Scientist: What surface does this nanobody cover on its target, a DUF488 domain-containing protein from Microbacteriaceae?

The target sequence is: MTTIHVKRIRDAADASDGTRILVNRLWPRGISKERAALTMWLKEITPSNELRKAYHGGELDADAFAAAYRGELEADDEARAEARVELRRLLAEHETVTLLFDAANTEFNHATVLREWILEGGLDATR

The starting nanobody is: QVQLVESGGGLVQAGGSLRLSCAASGITVRNYILAWYRQDPGKQRALVARIGLKGLAYYDDSVKGRFTISRDNAKNTVHLQMNSLKPEDTAVYYCNAFDYKELKEYWGQGTQVTVSS

Predicted starting complex, target first:
Amino acid sequence: MTTIHVKRIRDAADASDGTRILVNRLWPRGISKERAALTMWLKEITPSNELRKAYHGGELDADAFAAAYRGELEADDEARAEARVELRRLLAEHETVTLLFDAANTEFNHATVLREWILEGGLDATR
Amino acid sequence: QVQLVESGGGLVQAGGSLRLSCAASGITVRNYILAWYRQDPGKQRALVARIGLKGLAYYDDSVKGRFTISRDNAKNTVHLQMNSLKPEDTAVYYCNAFDYKELKEYWGQGTQVTVSS
Repeated sequence: MTTIHVKRIRDAADASDGTRILVNRLWPRGISKERAALTMWLKEITPSNELRKAYHGGELDADAFAAAYRGELEADDEARAEARVELRRLLAEHETVTLLFDAANTEFNHATVLREWILEGGLDATR
Repeated sequence: QVQLVESGGGLVQAGGSLRLSCAASGITVRNYILAWYRQDPGKQRALVARIGLKGLAYYDDSVKGRFTISRDNAKNTVHLQMNSLKPEDTAVYYCNAFDYKELKEYWGQGTQVTVSS
């Protein structure tokens, strides 16, 4: 069973991170590729620009954001389906995966929602 | 227009069961994320359970193993089976439907659940 961590991309990389996956739509400012030390940038698993703007702009509370993002994760569009396939592969091939994010709130963000969705069987439900 | 109508609430003794139902009109629930929330006096509504488009269910820790959310797209309904009820489950329960594309949500009027010791 794969261990899944969430971590700020700006925190130092560590061997305990295992497989490092960036789950940000945009590249984090001021972070070099060497410092990021990514296995993969999984851009298409992230919230849409529309959802990110609505949440950041105060139009959605945390519960509504989580519900919307789960809906996007389960959508039948090709880019998200391909991202789910890649995520399934990475989780199957590695003992430890770290989802890296660039958000101020470390206790609740899109990466924490994604982790919960995976642990509750979201990747299997969308197969 | 859109209506969500809850039913199945009431008074029950601790250890008992209730089944809440929510019938929707004006929307097709198949396209919506469905949820049950509870509200205690003087507090904001809190998520109890949510069910996604593909049937994946999520529960607040306080109800895991006791409550089961289900959806019936053919009958345009969502349900909450509440087993092993405790006095702390006493609240008004609200049905919620959320359109993840339009970022809009709809609420029912609420149904009272009262669990006596």

Colleague: A mostly helical surface, with small residues such as Ala67, Ala68 and Gly71 among acidic ones such as Glu72, Glu74 and Glu120. The nanobody meets it with its CDR2 and CDR3 loops. Numbering is sequential along each chain, with no antibody scheme. Every structure and binding effect here is computed, not measured.

Scientist: What does mutating the binder's leucine 53 to tyrosine, in CDR2, do?

Colleague: Predicted affinity is much lower. Leu53 makes a backbone hydrogen bond to target Glu74, while the variant cannot be placed reliably. The ring may be too bulky there.

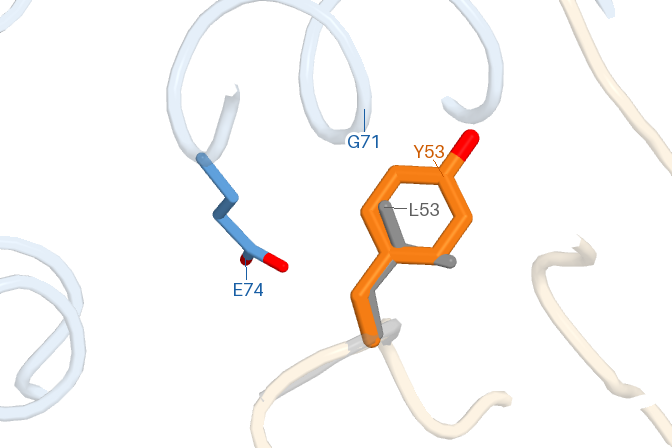
Leucine 53 to tyrosine, overlaid on the earlier pose near Gly71 and Glu74, with the old side chain gray, the new one orange and target residues blue. Only one of the repeated predictions is pictured each time, with dashes for its possible hydrogen bonds; the text counts only contacts that most of the models share.

Scientist: And leucine 56 to tryptophan, in the same loop?

Colleague: The modelled interaction gets much weaker. Leu56 rests against target Glu120 and Gly121. With tryptophan the binding arrangement is uncertain, so crowding is only a possible cause.

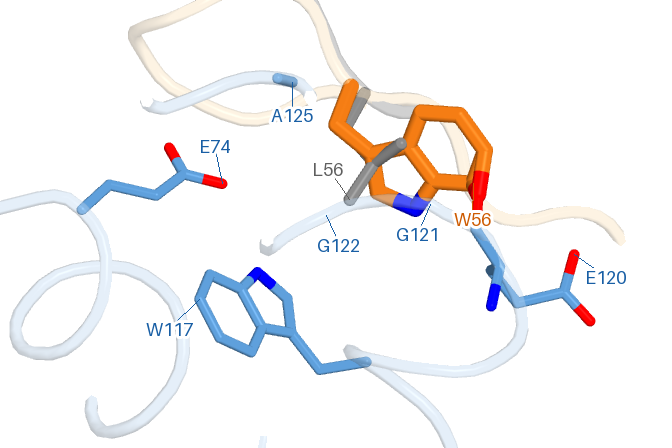
Leucine 56 to tryptophan, near target Glu120 and Gly121.

Scientist: In CDR3, what about leucine 103 to alanine?

Colleague: It is predicted to bind far worse. Leu103 makes a hydrophobic contact with Leu60 in a target loop. No dependable complex emerges with alanine, whose methyl group probably cannot reach that far.

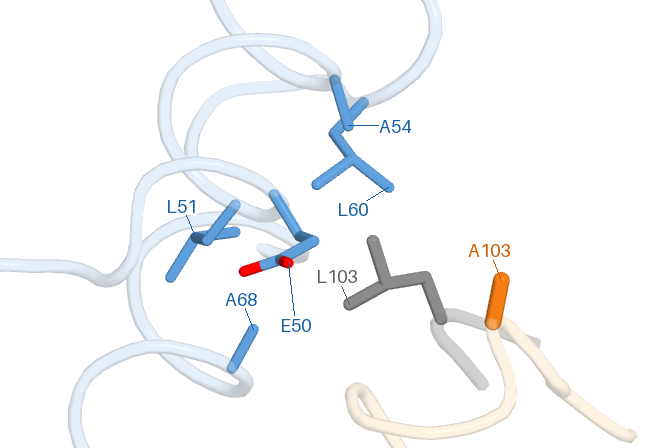
Leucine 103 to alanine, overlaid on the earlier pose near target Leu51 and Leu60.

Scientist: And leucine 103 to phenylalanine?

Colleague: Predicted affinity is higher, and this replaces the starting design as the running best. Phe103 keeps the contact with target Leu60 and also reaches Glu50, Leu51, Ala54 and Ala68. The ring appears to cover this largely nonpolar patch more fully than leucine.

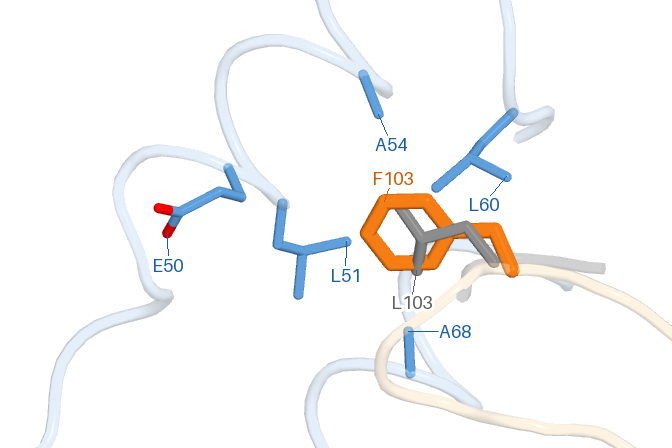
Leucine 103 to phenylalanine, with target Glu50, Leu51, Ala54, Leu60 and Ala68.

Scientist: With Phe103 kept, how does tyrosine 100 to glutamate, also in CDR3, fare?

Colleague: It is expected to be a much weaker binder. Tyr100 lies along the target helix at Ala68, Gly71 and Glu72. The variant's placement is unreliable, but losing the ring and bringing a negative charge near Glu72 could both hurt.

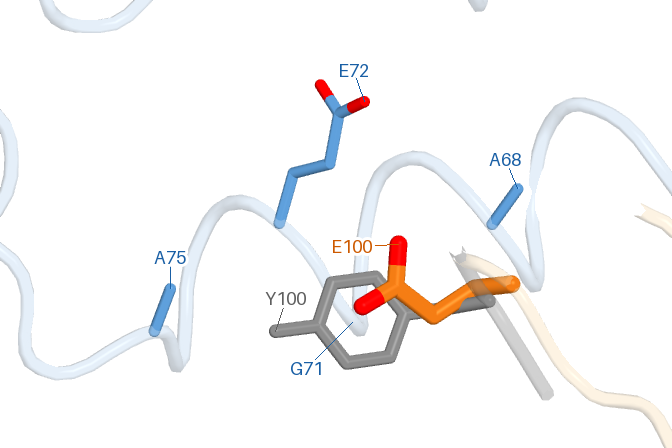
Tyrosine 100 to glutamate, with target Ala68, Gly71, Glu72 and Ala75.

Scientist: What about the opposite charge, tyrosine 100 to lysine?

Colleague: Predicted affinity is again far lower, with no well-defined complex. Lysine could in principle pair with target Glu72, so the loss of the ring seems to matter more than charge.

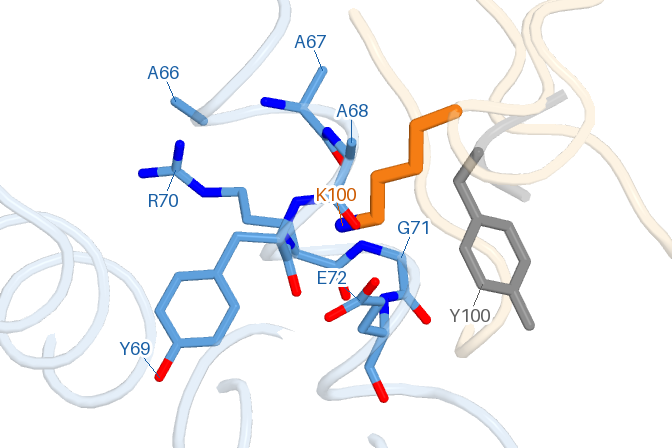
Tyrosine 100 to lysine, overlaid on the earlier pose near target Ala68, Gly71 and Glu72.

Scientist: And tyrosine 100 to serine?

Colleague: That is also predicted to bind much worse, and its position on the target is unclear. Serine keeps a hydroxyl, but presumably cannot cover the helix surface that target Gly71 leaves exposed.

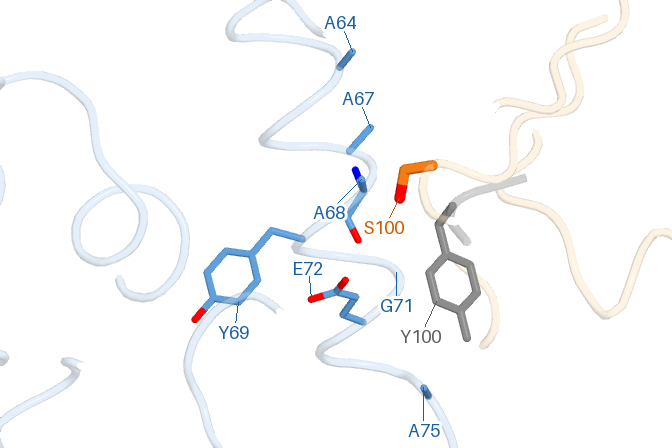
Tyrosine 100 to serine, overlaid on the earlier pose near target Ala68, Gly71 and Glu72.

Scientist: Back in CDR2, what does leucine 53 to methionine do?

Colleague: Predicted affinity is about the same, so leucine stays. The backbone hydrogen bond to target Glu74 gives way to glancing contact with Gly71 and Glu74. A flexible chain may be easier to accommodate here than tyrosine's ring.

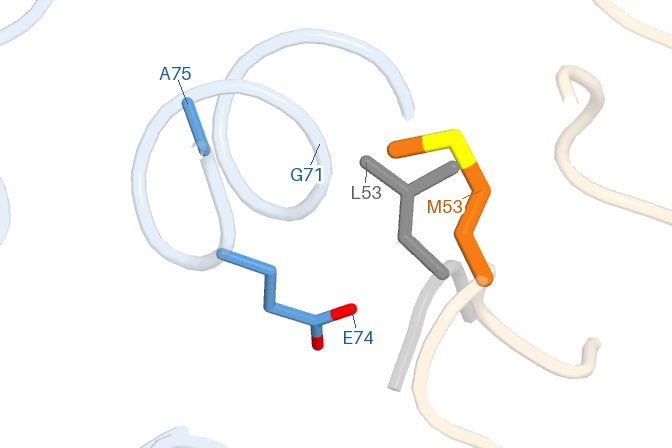
Leucine 53 to methionine, with target Gly71, Glu74 and Ala75.

Scientist: Next door, lysine 54 to threonine?

Colleague: The modelled interaction gets weaker. Lys54 forms a salt bridge with Asp76 in a target loop. Threonine instead sits against target Glu74, with hydrogen bonds that include one through the backbone, and these apparently do not make up for the lost charge pair.

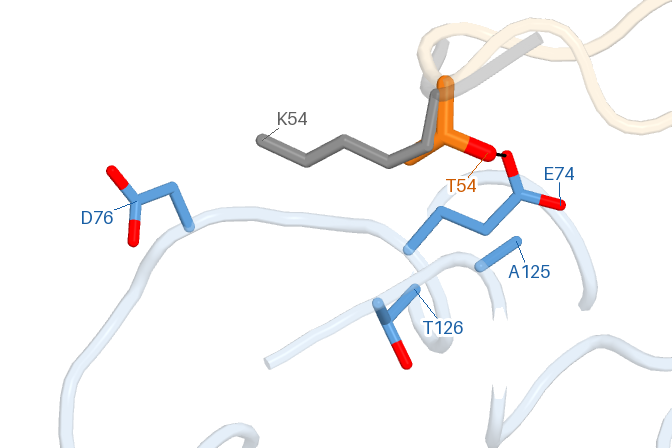
Lysine 54 to threonine, near target Glu74 and Asp76.

Scientist: How about glycine 52 to lysine, also in CDR2?

Colleague: It is expected to be a far weaker binder. Gly52 only grazes target Glu74, and the variant has no trustworthy placement. Despite the nearby acid, there may be no room for lysine, or the loop may need glycine's flexibility.

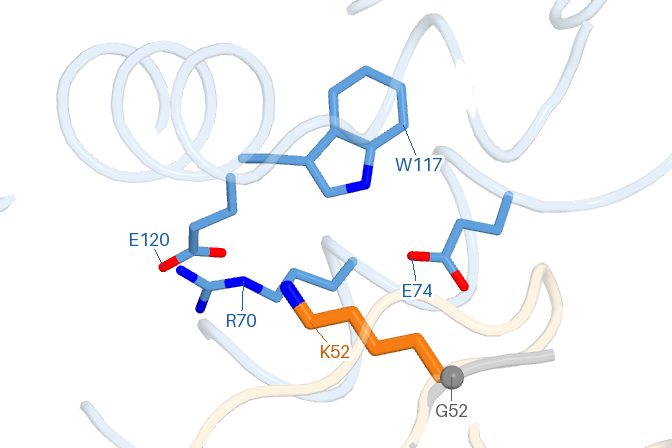
Glycine 52 to lysine, overlaid on the earlier pose near target Arg70, Glu74, Trp117 and Glu120.

Scientist: And arginine 50 to phenylalanine, at the start of that loop?

Colleague: Predicted binding is essentially unchanged, so arginine stays. Both residues touch target Ala67. Phenylalanine adds Arg70, and binder Leu47 meets target Asp63. However, the binder loses Leu53's hydrogen bond to Glu74, Tyr58's contact with Glu120 and Phe103's with Ala68, so gains and losses may cancel.

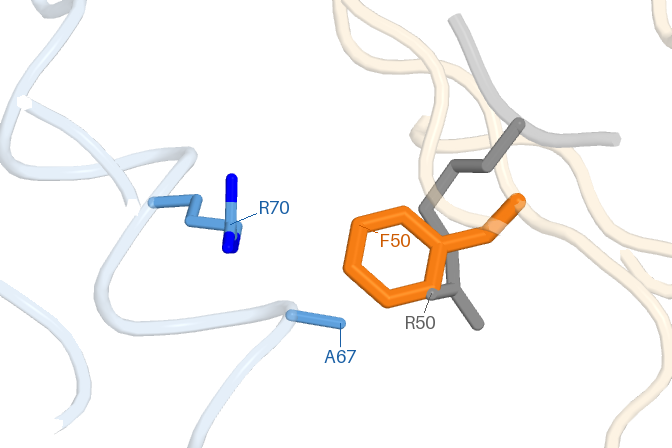
Arginine 50 to phenylalanine, with target Ala67 and Arg70.

Scientist: What happens with tyrosine 100 to asparagine?

Colleague: Predicted affinity is much lower, and the complex is too uncertain to read. A short polar amide is probably a poor substitute for a broad ring against the target helix.

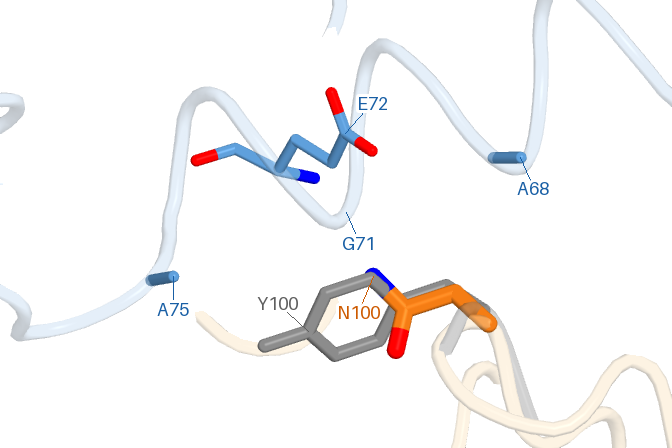
Tyrosine 100 to asparagine, overlaid on the earlier pose near target Ala68, Gly71 and Glu72.

Scientist: And lysine 54 to asparagine?

Colleague: The modelled interaction holds about level, and the running best keeps lysine. The salt bridge goes, but asparagine contacts target Glu74, Ala125 and Thr126, and hydrogen-bonds to Thr126 and the Gly122 backbone. Binder Leu53 also gains target Gly71, and Tyr100 gains Ala75. This wider network seems to compensate where threonine's does not.

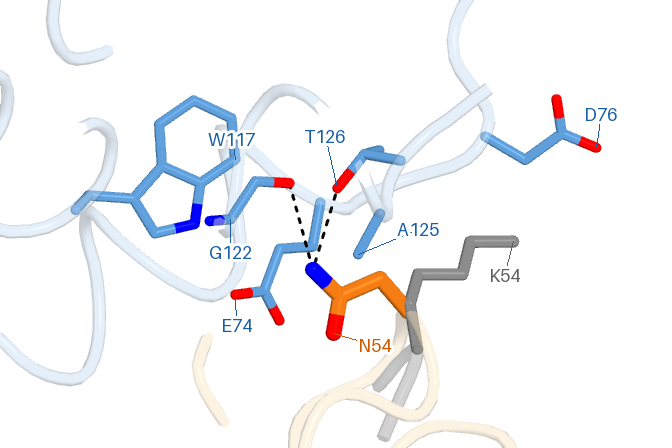
Lysine 54 to asparagine, near target Glu74, Asp76, Gly122 and Thr126.

Scientist: What about tyrosine 100 to histidine?

Colleague: It is predicted to bind far worse, with no reliable arrangement on the target. Histidine's ring is smaller and more polar, which suggests that aromaticity alone cannot replace tyrosine's fit over target Gly71.

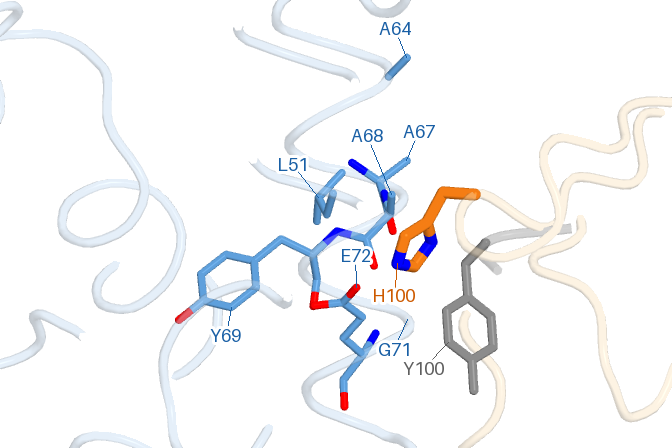
Tyrosine 100 to histidine, overlaid on the earlier pose near target Ala68, Gly71 and Glu72.

Scientist: Nearby in CDR3, phenylalanine 98 to valine?

Colleague: Predicted affinity is much higher, making this the running best. Valine touches target Ala67 and Ala68 just as phenylalanine does, and the gains appear elsewhere: binder Ile33 and Leu53 now meet target Gly71, and binder Arg50 meets Arg70. The smaller side chain may let the neighbouring loops settle closer to the helix.

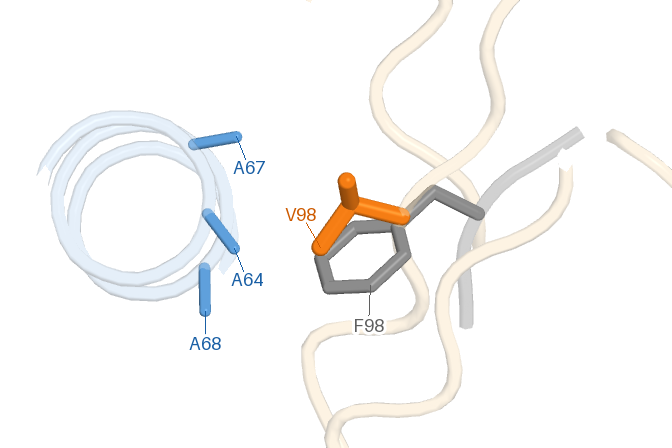
Phenylalanine 98 to valine, with target Ala64, Ala67 and Ala68.

Scientist: With Val98 in place, how does leucine 56 to tryptophan fare?

Colleague: The modelled interaction again gets much weaker. Leucine here touches target Glu120, Gly121 and Ala125. Tryptophan keeps those and adds Arg70, Trp117, Gly122 and a hydrogen bond to the Glu120 backbone, while binder Leu53 loses target Ala75. The contacts do not explain so large a drop.

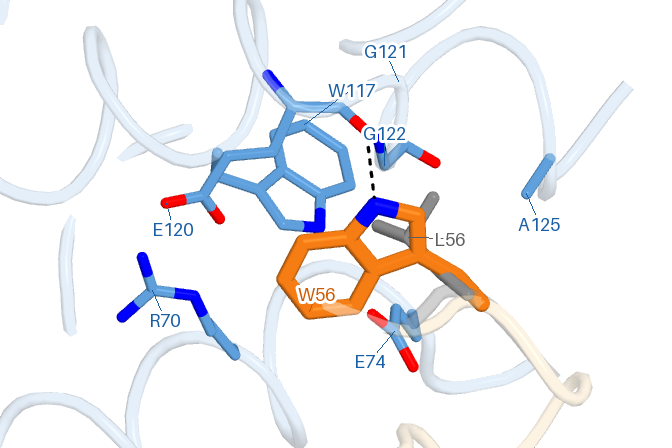
Leucine 56 to tryptophan, near target Arg70, Trp117, Glu120 and Ala125.

Scientist: What about a step in CDR1, isoleucine 33 to valine?

Colleague: It is expected to be a stronger binder and becomes the running best. Isoleucine touches target Ala67 and Gly71, whereas valine keeps only Ala67. Trimming a carbon might ease the fit, though the contacts alone do not account for the gain.

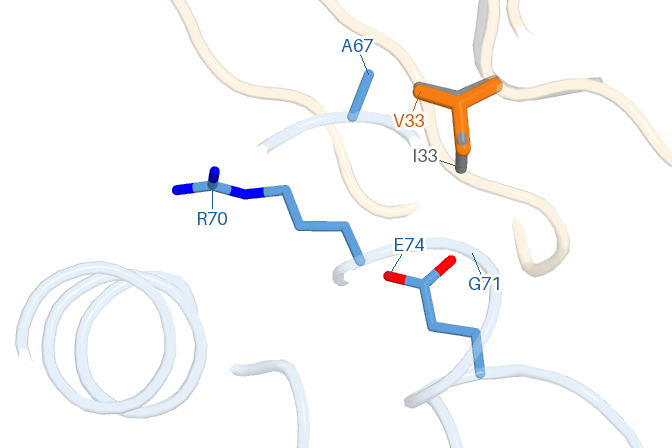
Isoleucine 33 to valine, near target Ala67 and Gly71.

Scientist: And valine 98 to tryptophan?

Colleague: Predicted affinity is far lower, so valine stays. Tryptophan adds target Leu60 and Ala64 to Ala67 and Ala68, but other binder residues shift. Arg50 trades Arg70 for Ala67, Lys54 gains a backbone hydrogen bond to Glu74, and Tyr100 gains Ala68, while Leu53 loses Ala75 and Leu56 loses Ala125. As with phenylalanine, a large ring may keep the nanobody from seating well.

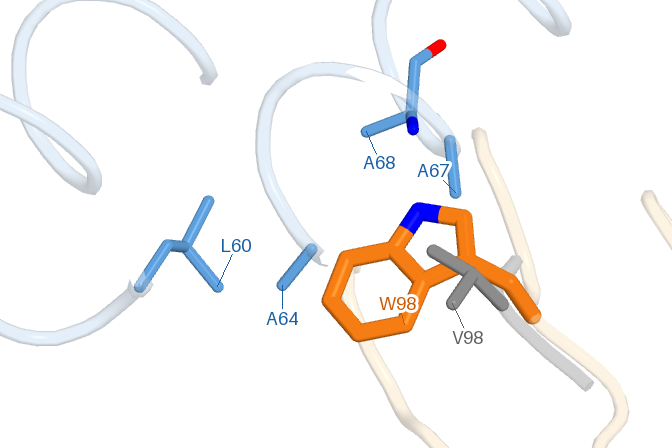
Valine 98 to tryptophan, with target Leu60, Ala64, Ala67 and Ala68.

Scientist: Which design comes out best overall?

Colleague: The one combining leucine 103 to phenylalanine, phenylalanine 98 to valine and isoleucine 33 to valine. It is predicted to bind far better than the start, with a confidently modelled interface.

Its sequence is: QVQLVESGGGLVQAGGSLRLSCAASGITVRNYVLAWYRQDPGKQRALVARIGLKGLAYYDDSVKGRFTISRDNAKNTVHLQMNSLKPEDTAVYYCNAVDYKEFKEYWGQGTQVTVSS

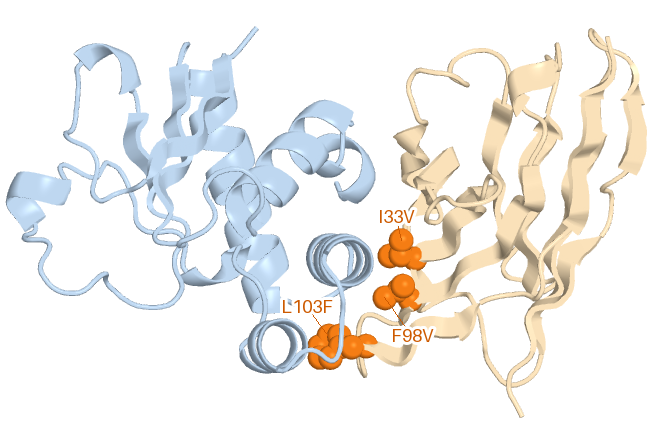
The whole final complex, with the target pale blue, the binder pale orange and side chains that differ from the start as orange spheres.

Scientist: So what does this target want from a binder?

Colleague: The predictions favor matching side-chain size to each patch. That means compact valines at binder positions 33 and 98 against the helix around target Ala67, tyrosine at 100 over Gly71 and Glu72, and phenylalanine at 103 against Leu51 and Leu60. In CDR2, they favor glycine at 52, leucine or methionine at 53, and leucine at 56. Position 54 suits lysine paired with target Asp76, or asparagine with its hydrogen bonds, and 50 accepts arginine or phenylalanine.

They argue against large rings at 53, 56 and 98, lysine at 52, threonine at 54, alanine at 103, and charged or smaller polar replacements for Tyr100. Extra contacts alone do not guarantee higher predicted affinity, so each mutation is best judged by how the whole interface settles around it.